# A nanobody against the glucose-specific EIIA component of Borreliella burgdorferi

The target is the glucose-specific EIIA component of the sugar phosphotransferase system of Borreliella burgdorferi.

Target sequence: MGFLDFFKKTATLDLIAPISGKVMSIDKVPDEAFAEKIVGDGIAILPTSNELLAPCDGKIGKIFKTNHAFSLETKEGVEIFVHFGINTLNLNGKGFTRVAEEGINVKQGEVIIRLDLEYLKEHSESVITPVVIANSDEVSSIEYSFGRLENDSEYILSSSTVLTEEIRHKISQTKPVIAGKDLVLRVKK

Starting nanobody: DVQLVESGGGLVQAGGSLRLSCAASGFTFSSSKLYWGRQAPGKGREWVSFISPSGSYTAYASSVKGRFTISRDNAKNTLYLQMNNLKPEDTALYYCAKFDMSDVGIVISSWGQGTQVTVSS

The two are predicted to dock like this:
Amino acid sequence: MGFLDFFKKTATLDLIAPISGKVMSIDKVPDEAFAEKIVGDGIAILPTSNELLAPCDGKIGKIFKTNHAFSLETKEGVEIFVHFGINTLNLNGKGFTRVAEEGINVKQGEVIIRLDLEYLKEHSESVITPVVIANSDEVSSIEYSFGRLENDSEYILSSSTVLTEEIRHKISQTKPVIAGKDLVLRVKK
Amino acid sequence: DVQLVESGGGLVQAGGSLRLSCAASGFTFSSSKLYWGRQAPGKGREWVSFISPSGSYTAYASSVKGRFTISRDNAKNTLYLQMNNLKPEDTALYYCAKFDMSDVGIVISSWGQGTQVTVSS
Repeated sequence: MGFLDFFKKTATLDLIAPISGKVMSIDKVPDEAFAEKIVGDGIAILPTSNELLAPCDGKIGKIFKTNHAFSLETKEGVEIFVHFGINTLNLNGKGFTRVAEEGINVKQGEVIIRLDLEYLKEHSESVITPVVIANSDEVSSIEYSFGRLENDSEYILSSSTVLTEEIRHKISQTKPVIAGKDLVLRVKK
Repeated sequence: DVQLVESGGGLVQAGGSLRLSCAASGFTFSSSKLYWGRQAPGKGREWVSFISPSGSYTAYASSVKGRFTISRDNAKNTLYLQMNNLKPEDTALYYCAKFDMSDVGIVISSWGQGTQVTVSS
């Protein structure tokens, strides 16, 4: 442990909403792999907009064949996974348009996938959209931002917070987030 | 080839304990997400417990929470399930599994043959 280790602070990575909508706790996702944090730790968004944006700067790893989900890796090695809807692979890509390519570097707010939200609401089992840290074992902390309460304060919780009914009620009262603008996750490597 | 070999099953009286082991080979164990599942006679498979690659995160099905403990030894490529206060409804074939996701987003798992746990009243 040397002098330079004293100046190594945990880098904070802010993930901005990749899609507009109501932020919900991940355990409300109707897919156990997401709800039990097997895929990763994060939040879900019930969407109101038509694009999936890069939540931060990084390199696109995978865009699934049916264009409903993508992964992004940051320079710090944080792996982010964004998955539109549940069982949406069953649509065989209908309602989705790939904009970006695998392996390219993108900046926060760049469009990765365009979608037809009205079509997807009509034809999908669920449009709820997990946004998770896939390698959550490799980060020191995760905070969830559920958006703003009526008093305009951000409602932010540590991932270690036990979600009581009182806390769940507050989450239900938050304002929707705006894609490309509002914080949804804060990660410290 | 992924290989998962379960052991430690057997017959036990209600209230008893068993420890299951899963010896793994053919993949990078320390970077893998792993879980235990079970299948009771005449029922579908259900997940029991999950453990992250480092072991820092674990999750349990509600039916076993507080009674079962998942753990891993990355130096020995071995996954464990400590089962305490066993109940007749825990009777099942228990298997360990490696979590994967296909290139179309379907959860796929590699799993072993299983080890039988039978809990008598």

Residues are numbered sequentially along each chain, without an antibody scheme. The site on the target combines hydrophobic residues (I38, V39, F64, F81, L89), histidines (H68, H83) and charged residues (E32, E36, K37, K62, K65, D137).

At the outset, binder K33 in CDR1 hydrogen-bonds to the backbone of target I38, V39 and A134. The CDR2 serines S52, S54 and S56 bond to target D137, while M101 in CDR3 rests against target V39, F64 and F81.

Nothing here is measured: all structures and effects on binding are computational predictions.

## Round 1: Y57H, I106P

Changing Y to H at position 57 and I to P at position 106 in the binder is expected to raise affinity over the starting design. This variant becomes the current lead.

H57 preserves the tyrosine's hydrogen bond to the target E36 backbone and its contact with K37. P106 reaches target V39, whereas isoleucine has no consistent partner, and binder Y35 now meets target I38. Proline may help by stiffening CDR3 beside a hydrophobic surface, though neither mutation is tested alone.

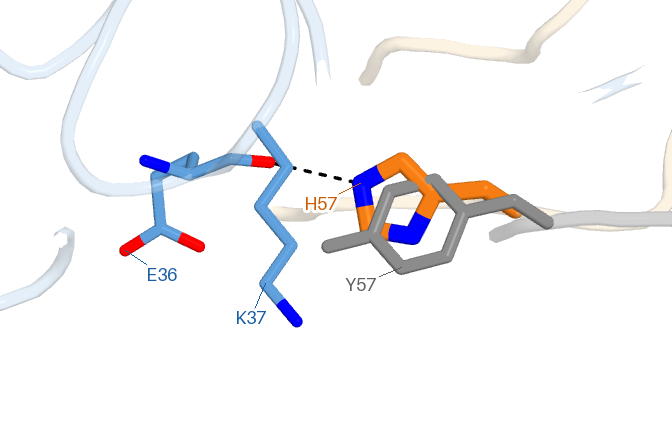
Y to H at position 57 beside target E36 and K37, with the old side chain gray, the new one orange and target residues blue. Only one of the repeated predictions is pictured each time, with dashes for its possible hydrogen bonds; some don't hold up in repeat predictions, and the text doesn't count them.

## Round 2: S52R, S54R, H57N, V104Y

Here S to R at positions 52 and 54, H to N at position 57 and V to Y at position 104 sharply lower predicted binding. The current lead stays.

The arginines find other contacts, but neither keeps serine's hydrogen bonding to target D137. N57 leaves target E36 and K37, and binder W47 loses target E32. Small hydroxyl side chains may fit this aspartate better than long ones of complementary charge.

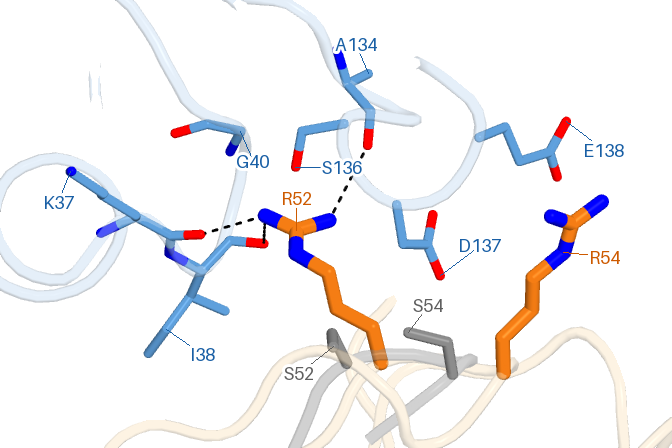
S to R at positions 52 and 54, with target K37, I38, A134, D137 and E138.

## Round 3: M101I, G105E

Binding is modelled for M to I at position 101 with G to E at position 105, which neither helps nor hurts appreciably. The current lead is retained.

I101 keeps target F81 but trades F64 for V39 and A134. Where glycine only grazes target F64, E105 hydrogen-bonds to H68, H83 and the N87 backbone. Losses elsewhere may offset this: binder P106 leaves target V39, and binder D103 loses its backbone bond to target K65.

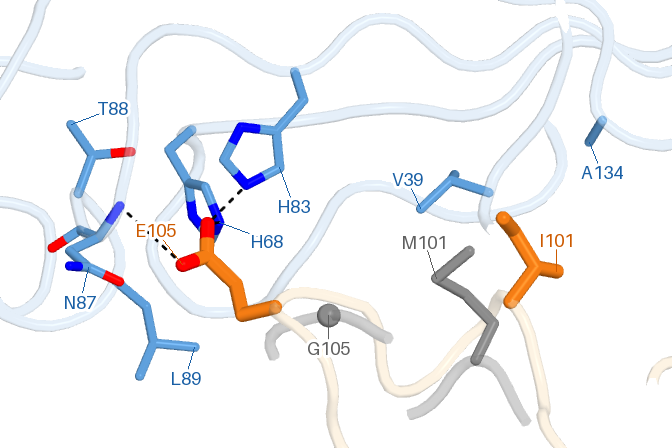
M to I at position 101 and G to E at position 105, with target V39, H68, H83, N87 and A134.

## Round 4: K33I, H57T, S102E, G105I

When K to I at position 33, H to T at position 57, S to E at position 102 and G to I at position 105 enter the current lead, predicted binding declines steeply. None is kept.

No reliable arrangement of the complex emerges, so contacts cannot be compared. One plausible contributor is that I33 lacks the amino group with which lysine bonds to the target backbone.

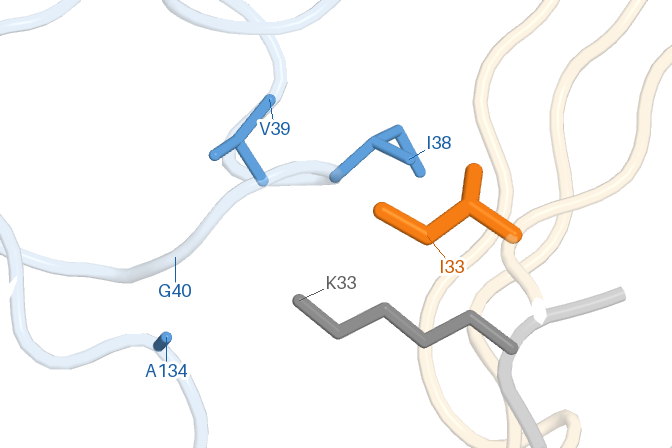
K to I at position 33, with target I38, V39, G40 and A134.

## Round 5: P53S, G105E

Changing P to S at position 53 and G to E at position 105 is expected to leave affinity essentially intact. The pair is not adopted.

S53 turns proline's faint contact with target D137 into hydrogen bonding, and E105 again engages target H68 and H83. However, CDR3 loses backbone bonds to target K62 and K65, possibly cancelling the gains.

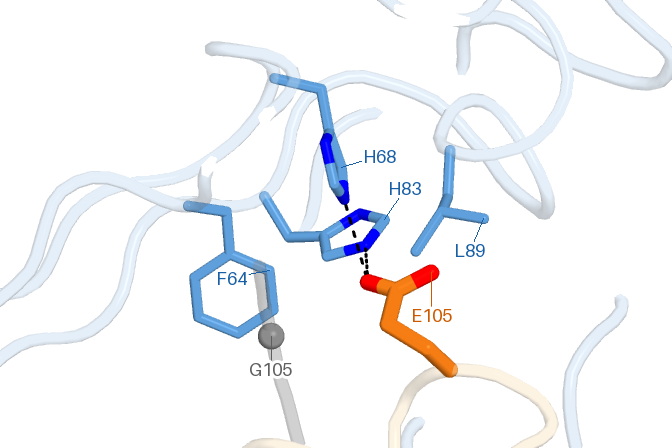
G to E at position 105 near target F64, H68, H83 and L89, with the old binder laid onto the new pose.

## Round 6: P53N, S102D

Here P to N at position 53 and S to D at position 102 keep predicted binding about steady, and the current lead stands.

N53 engages target D137 more closely than proline does, bonding through its backbone. D102 loses serine's backbone bond to target K62. The exchange appears roughly even.

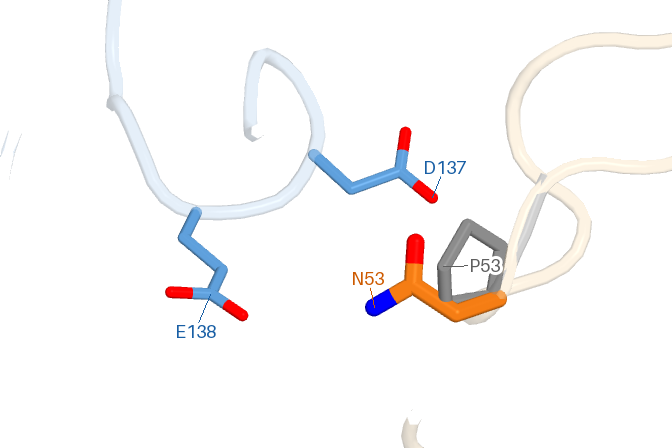
P to N at position 53, with target D137 and E138.

## Round 7: S102T, V107G

Binding is evaluated for S to T at position 102 with V to G at position 107, which is predicted to help. Both mutations join the current lead.

The contacts do not explain the gain. T102 only brushes target K62 and F64, position 107 has no stable partner before or after, and backbone bonds to target K62 and K65 disappear. Glycine might relieve strain in the loop.

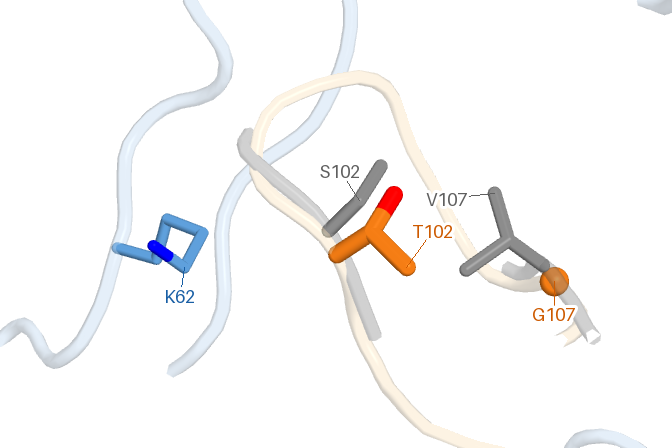
S to T at position 102 and V to G at position 107, with target K62.

## Round 8: S54T, M101I, G105E, S109T

When S to T at positions 54 and 109, M to I at position 101 and G to E at position 105 are introduced, predicted binding improves slightly. This becomes the current lead.

I101 covers target V39, F64 and F81, where methionine in the preceding lead meets only F81. E105 adds hydrogen bonds to target H68 and H83. T54 preserves the bonding to target D137, and position 109 stays off the interface. The same mutations at 101 and 105 are neutral in round 3, so the small gain may depend on the altered loop or the added threonines.

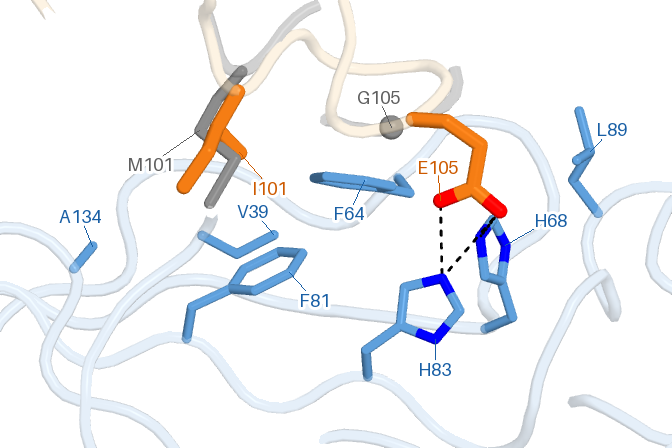
M to I at position 101 and G to E at position 105, with target V39, F64, H68, F81 and H83.

## Round 9: H57Q, D103Y, E105M, P106V

Changing H to Q at position 57, D to Y at position 103, E to M at position 105 and P to V at position 106 is expected to lower affinity greatly. The set is discarded.

Q57 retains histidine's partners, but CDR3 changes considerably. Y103 loses target K65, M105 lies against the target histidines without hydrogen bonding, and V106 gives up proline's contacts with target V39, F64 and F81. These polar and hydrophobic losses probably compound each other.

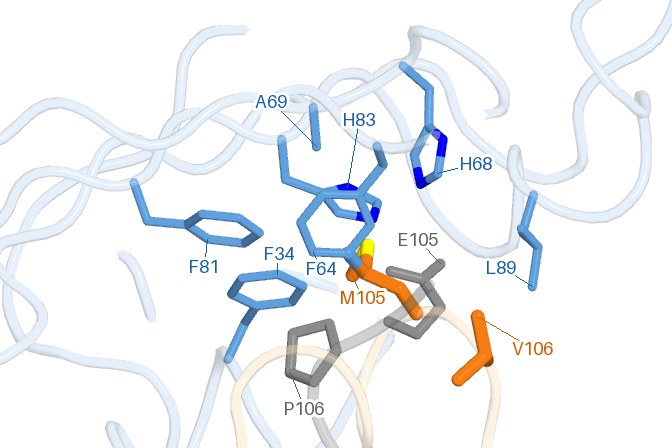
E to M at position 105 and P to V at position 106, with target F64, H68, F81, H83 and L89.

## Round 10: K33H, Y35L, I101F, E105I

Here K to H at position 33, Y to L at position 35, I to F at position 101 and E to I at position 105 strongly lower predicted binding. The current lead is unchanged.

Of lysine's backbone partners, H33 keeps only target A134. L35 loses target I38, and the I105 side chain cannot hydrogen-bond to the target histidines. F101 retains isoleucine's hydrophobic contacts, suggesting that the cost lies mainly elsewhere.

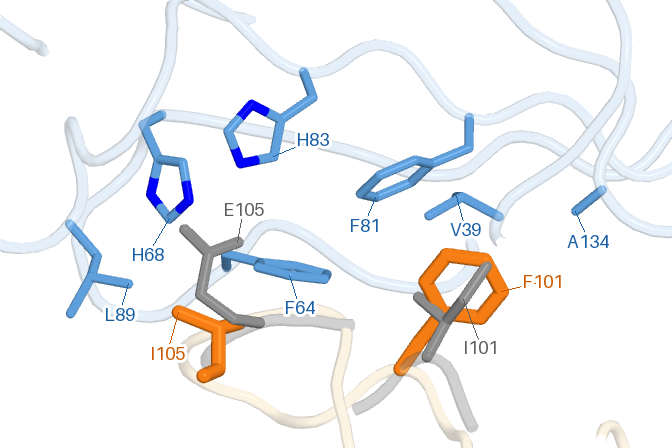
I to F at position 101 and E to I at position 105, with target V39, F64, H68, F81, H83 and L89.

## Round 11: Y35V, H57D, E105F, P106F

Binding is modelled for Y to V at position 35, H to D at position 57, E to F at position 105 and P to F at position 106, which together hurt it severely. None is carried forward.

V35 loses target I38, and D57 brings a negative charge near target D137, where repulsion is likely. F105 moves from the target histidines to A33 and I38, while F106 leaves the hydrophobic patch. The rings may be too bulky for the loop's former placement.

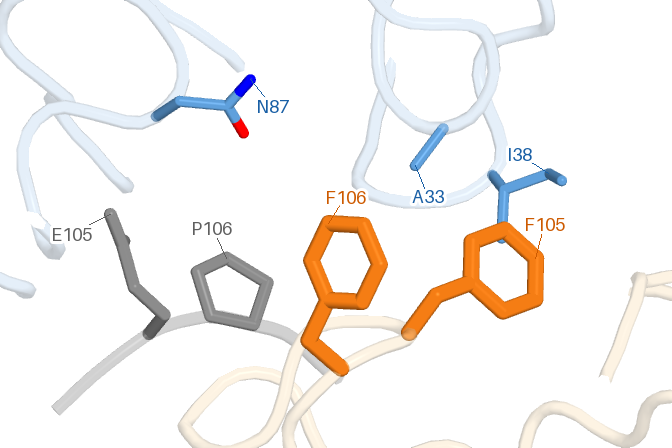
E to F at position 105 and P to F at position 106 near target A33, I38 and N87, with the old binder laid onto the new pose.

## Round 12: D100E, V104E

When D to E at position 100 and V to E at position 104 enter the current lead, predicted binding holds about steady. Neither is kept.

Position 100 remains without a stable partner. E104 replaces valine's glancing contacts with a salt bridge to target K65, but binder D103 stops packing against that lysine. The cost of stripping water from the charges may also offset their attraction.

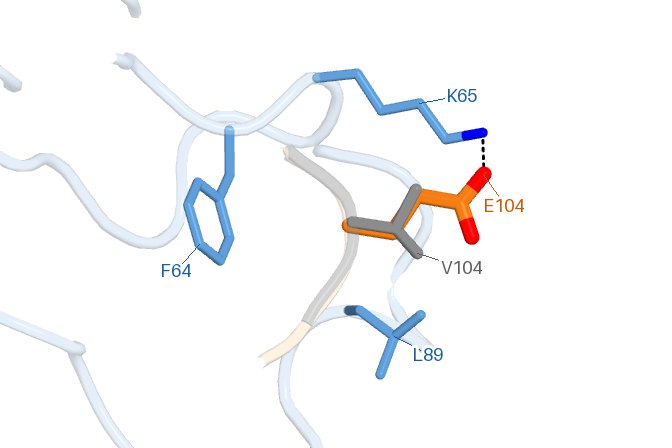
V to E at position 104, with target F64, K65 and L89.

## Round 13: S52T, T102S, E105G, P106L

Changing S to T at position 52, T to S at position 102, E to G at position 105 and P to L at position 106 is expected to lower affinity slightly. The current lead remains.

T52 still bonds to target D137. G105 forfeits the histidine bonds, and L106 shifts from target V39, F64 and F81 to L89. Binder S102 gains target K62 and binder V104 gains target F34 and V39, perhaps compensating. The mild penalty suggests that losing E105 and P106 does not alone explain rounds 9 and 11.

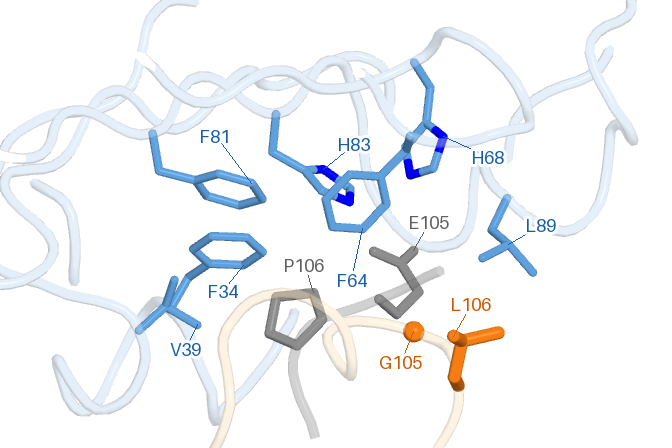
E to G at position 105 and P to L at position 106, with target V39, F64, H68, F81, H83 and L89.

## Round 14: S52Y, S56N

Here S to Y at position 52 and S to N at position 56 lower predicted binding, and both are set aside.

Neither replacement hydrogen-bonds to target D137 as the serines do. Y52 bonds instead to the target backbone at K37 and G40, while binder H57 moves from target E36 and K37 to S136 and D137. Larger side chains seem to disturb the close fit of CDR2.

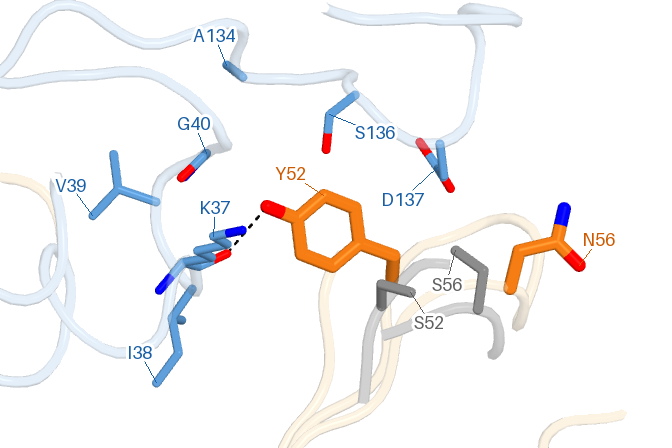
S to Y at position 52 and S to N at position 56, with target K37, I38, G40, S136 and D137.

## What the target wants from a binder

The best design is that of round 8, which also carries the mutations of rounds 1 and 7. It is predicted to bind far better than the start, with a confidently modelled interface.

Final nanobody: DVQLVESGGGLVQAGGSLRLSCAASGFTFSSSKLYWGRQAPGKGREWVSFISPTGSHTAYASSVKGRFTISRDNAKNTLYLQMNNLKPEDTALYYCAKFDITDVEPGITSWGQGTQVTVSS

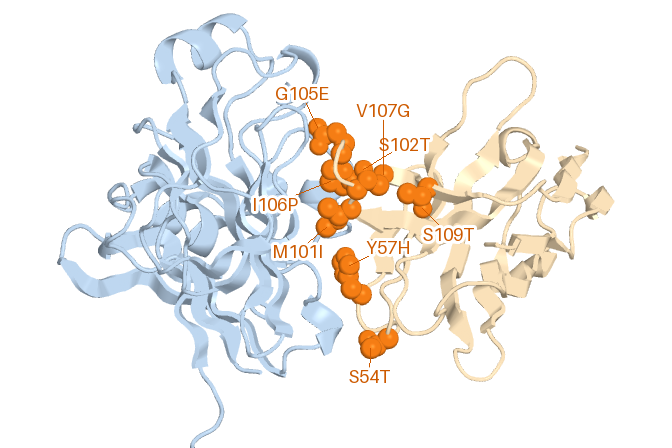
The whole final complex, with the target pale blue, the binder pale orange and side chains that differ from the start as orange spheres.

Because the mutations come in groups, preferences at single positions are inferences. The predictions favor lysine at binder position 33 to reach the target backbone, aromatics at 35, 50 and 99 around target I38, and tryptophan at 47 against target E32 and E36. They favor small hydroxyl side chains at 52, 54 and 56 around target D137, with histidine or tyrosine at 57 beside target E36 and K37.

In CDR3, the favored arrangement places a hydrophobic residue at 101 and proline at 106 over target V39, F64 and F81, with binder D103 against target K65. Glutamate at 105 suits the target histidines, though glycine does nearly as well. Binder T102 and G107 are favored together despite making little contact.

The predictions argue against bulky residues at 52, large hydrophobic residues at 105, negative charge at 57, and replacing binder K33 or Y35. Extra hydrogen bonds or salt bridges bring little predicted benefit when existing contacts are lost in exchange.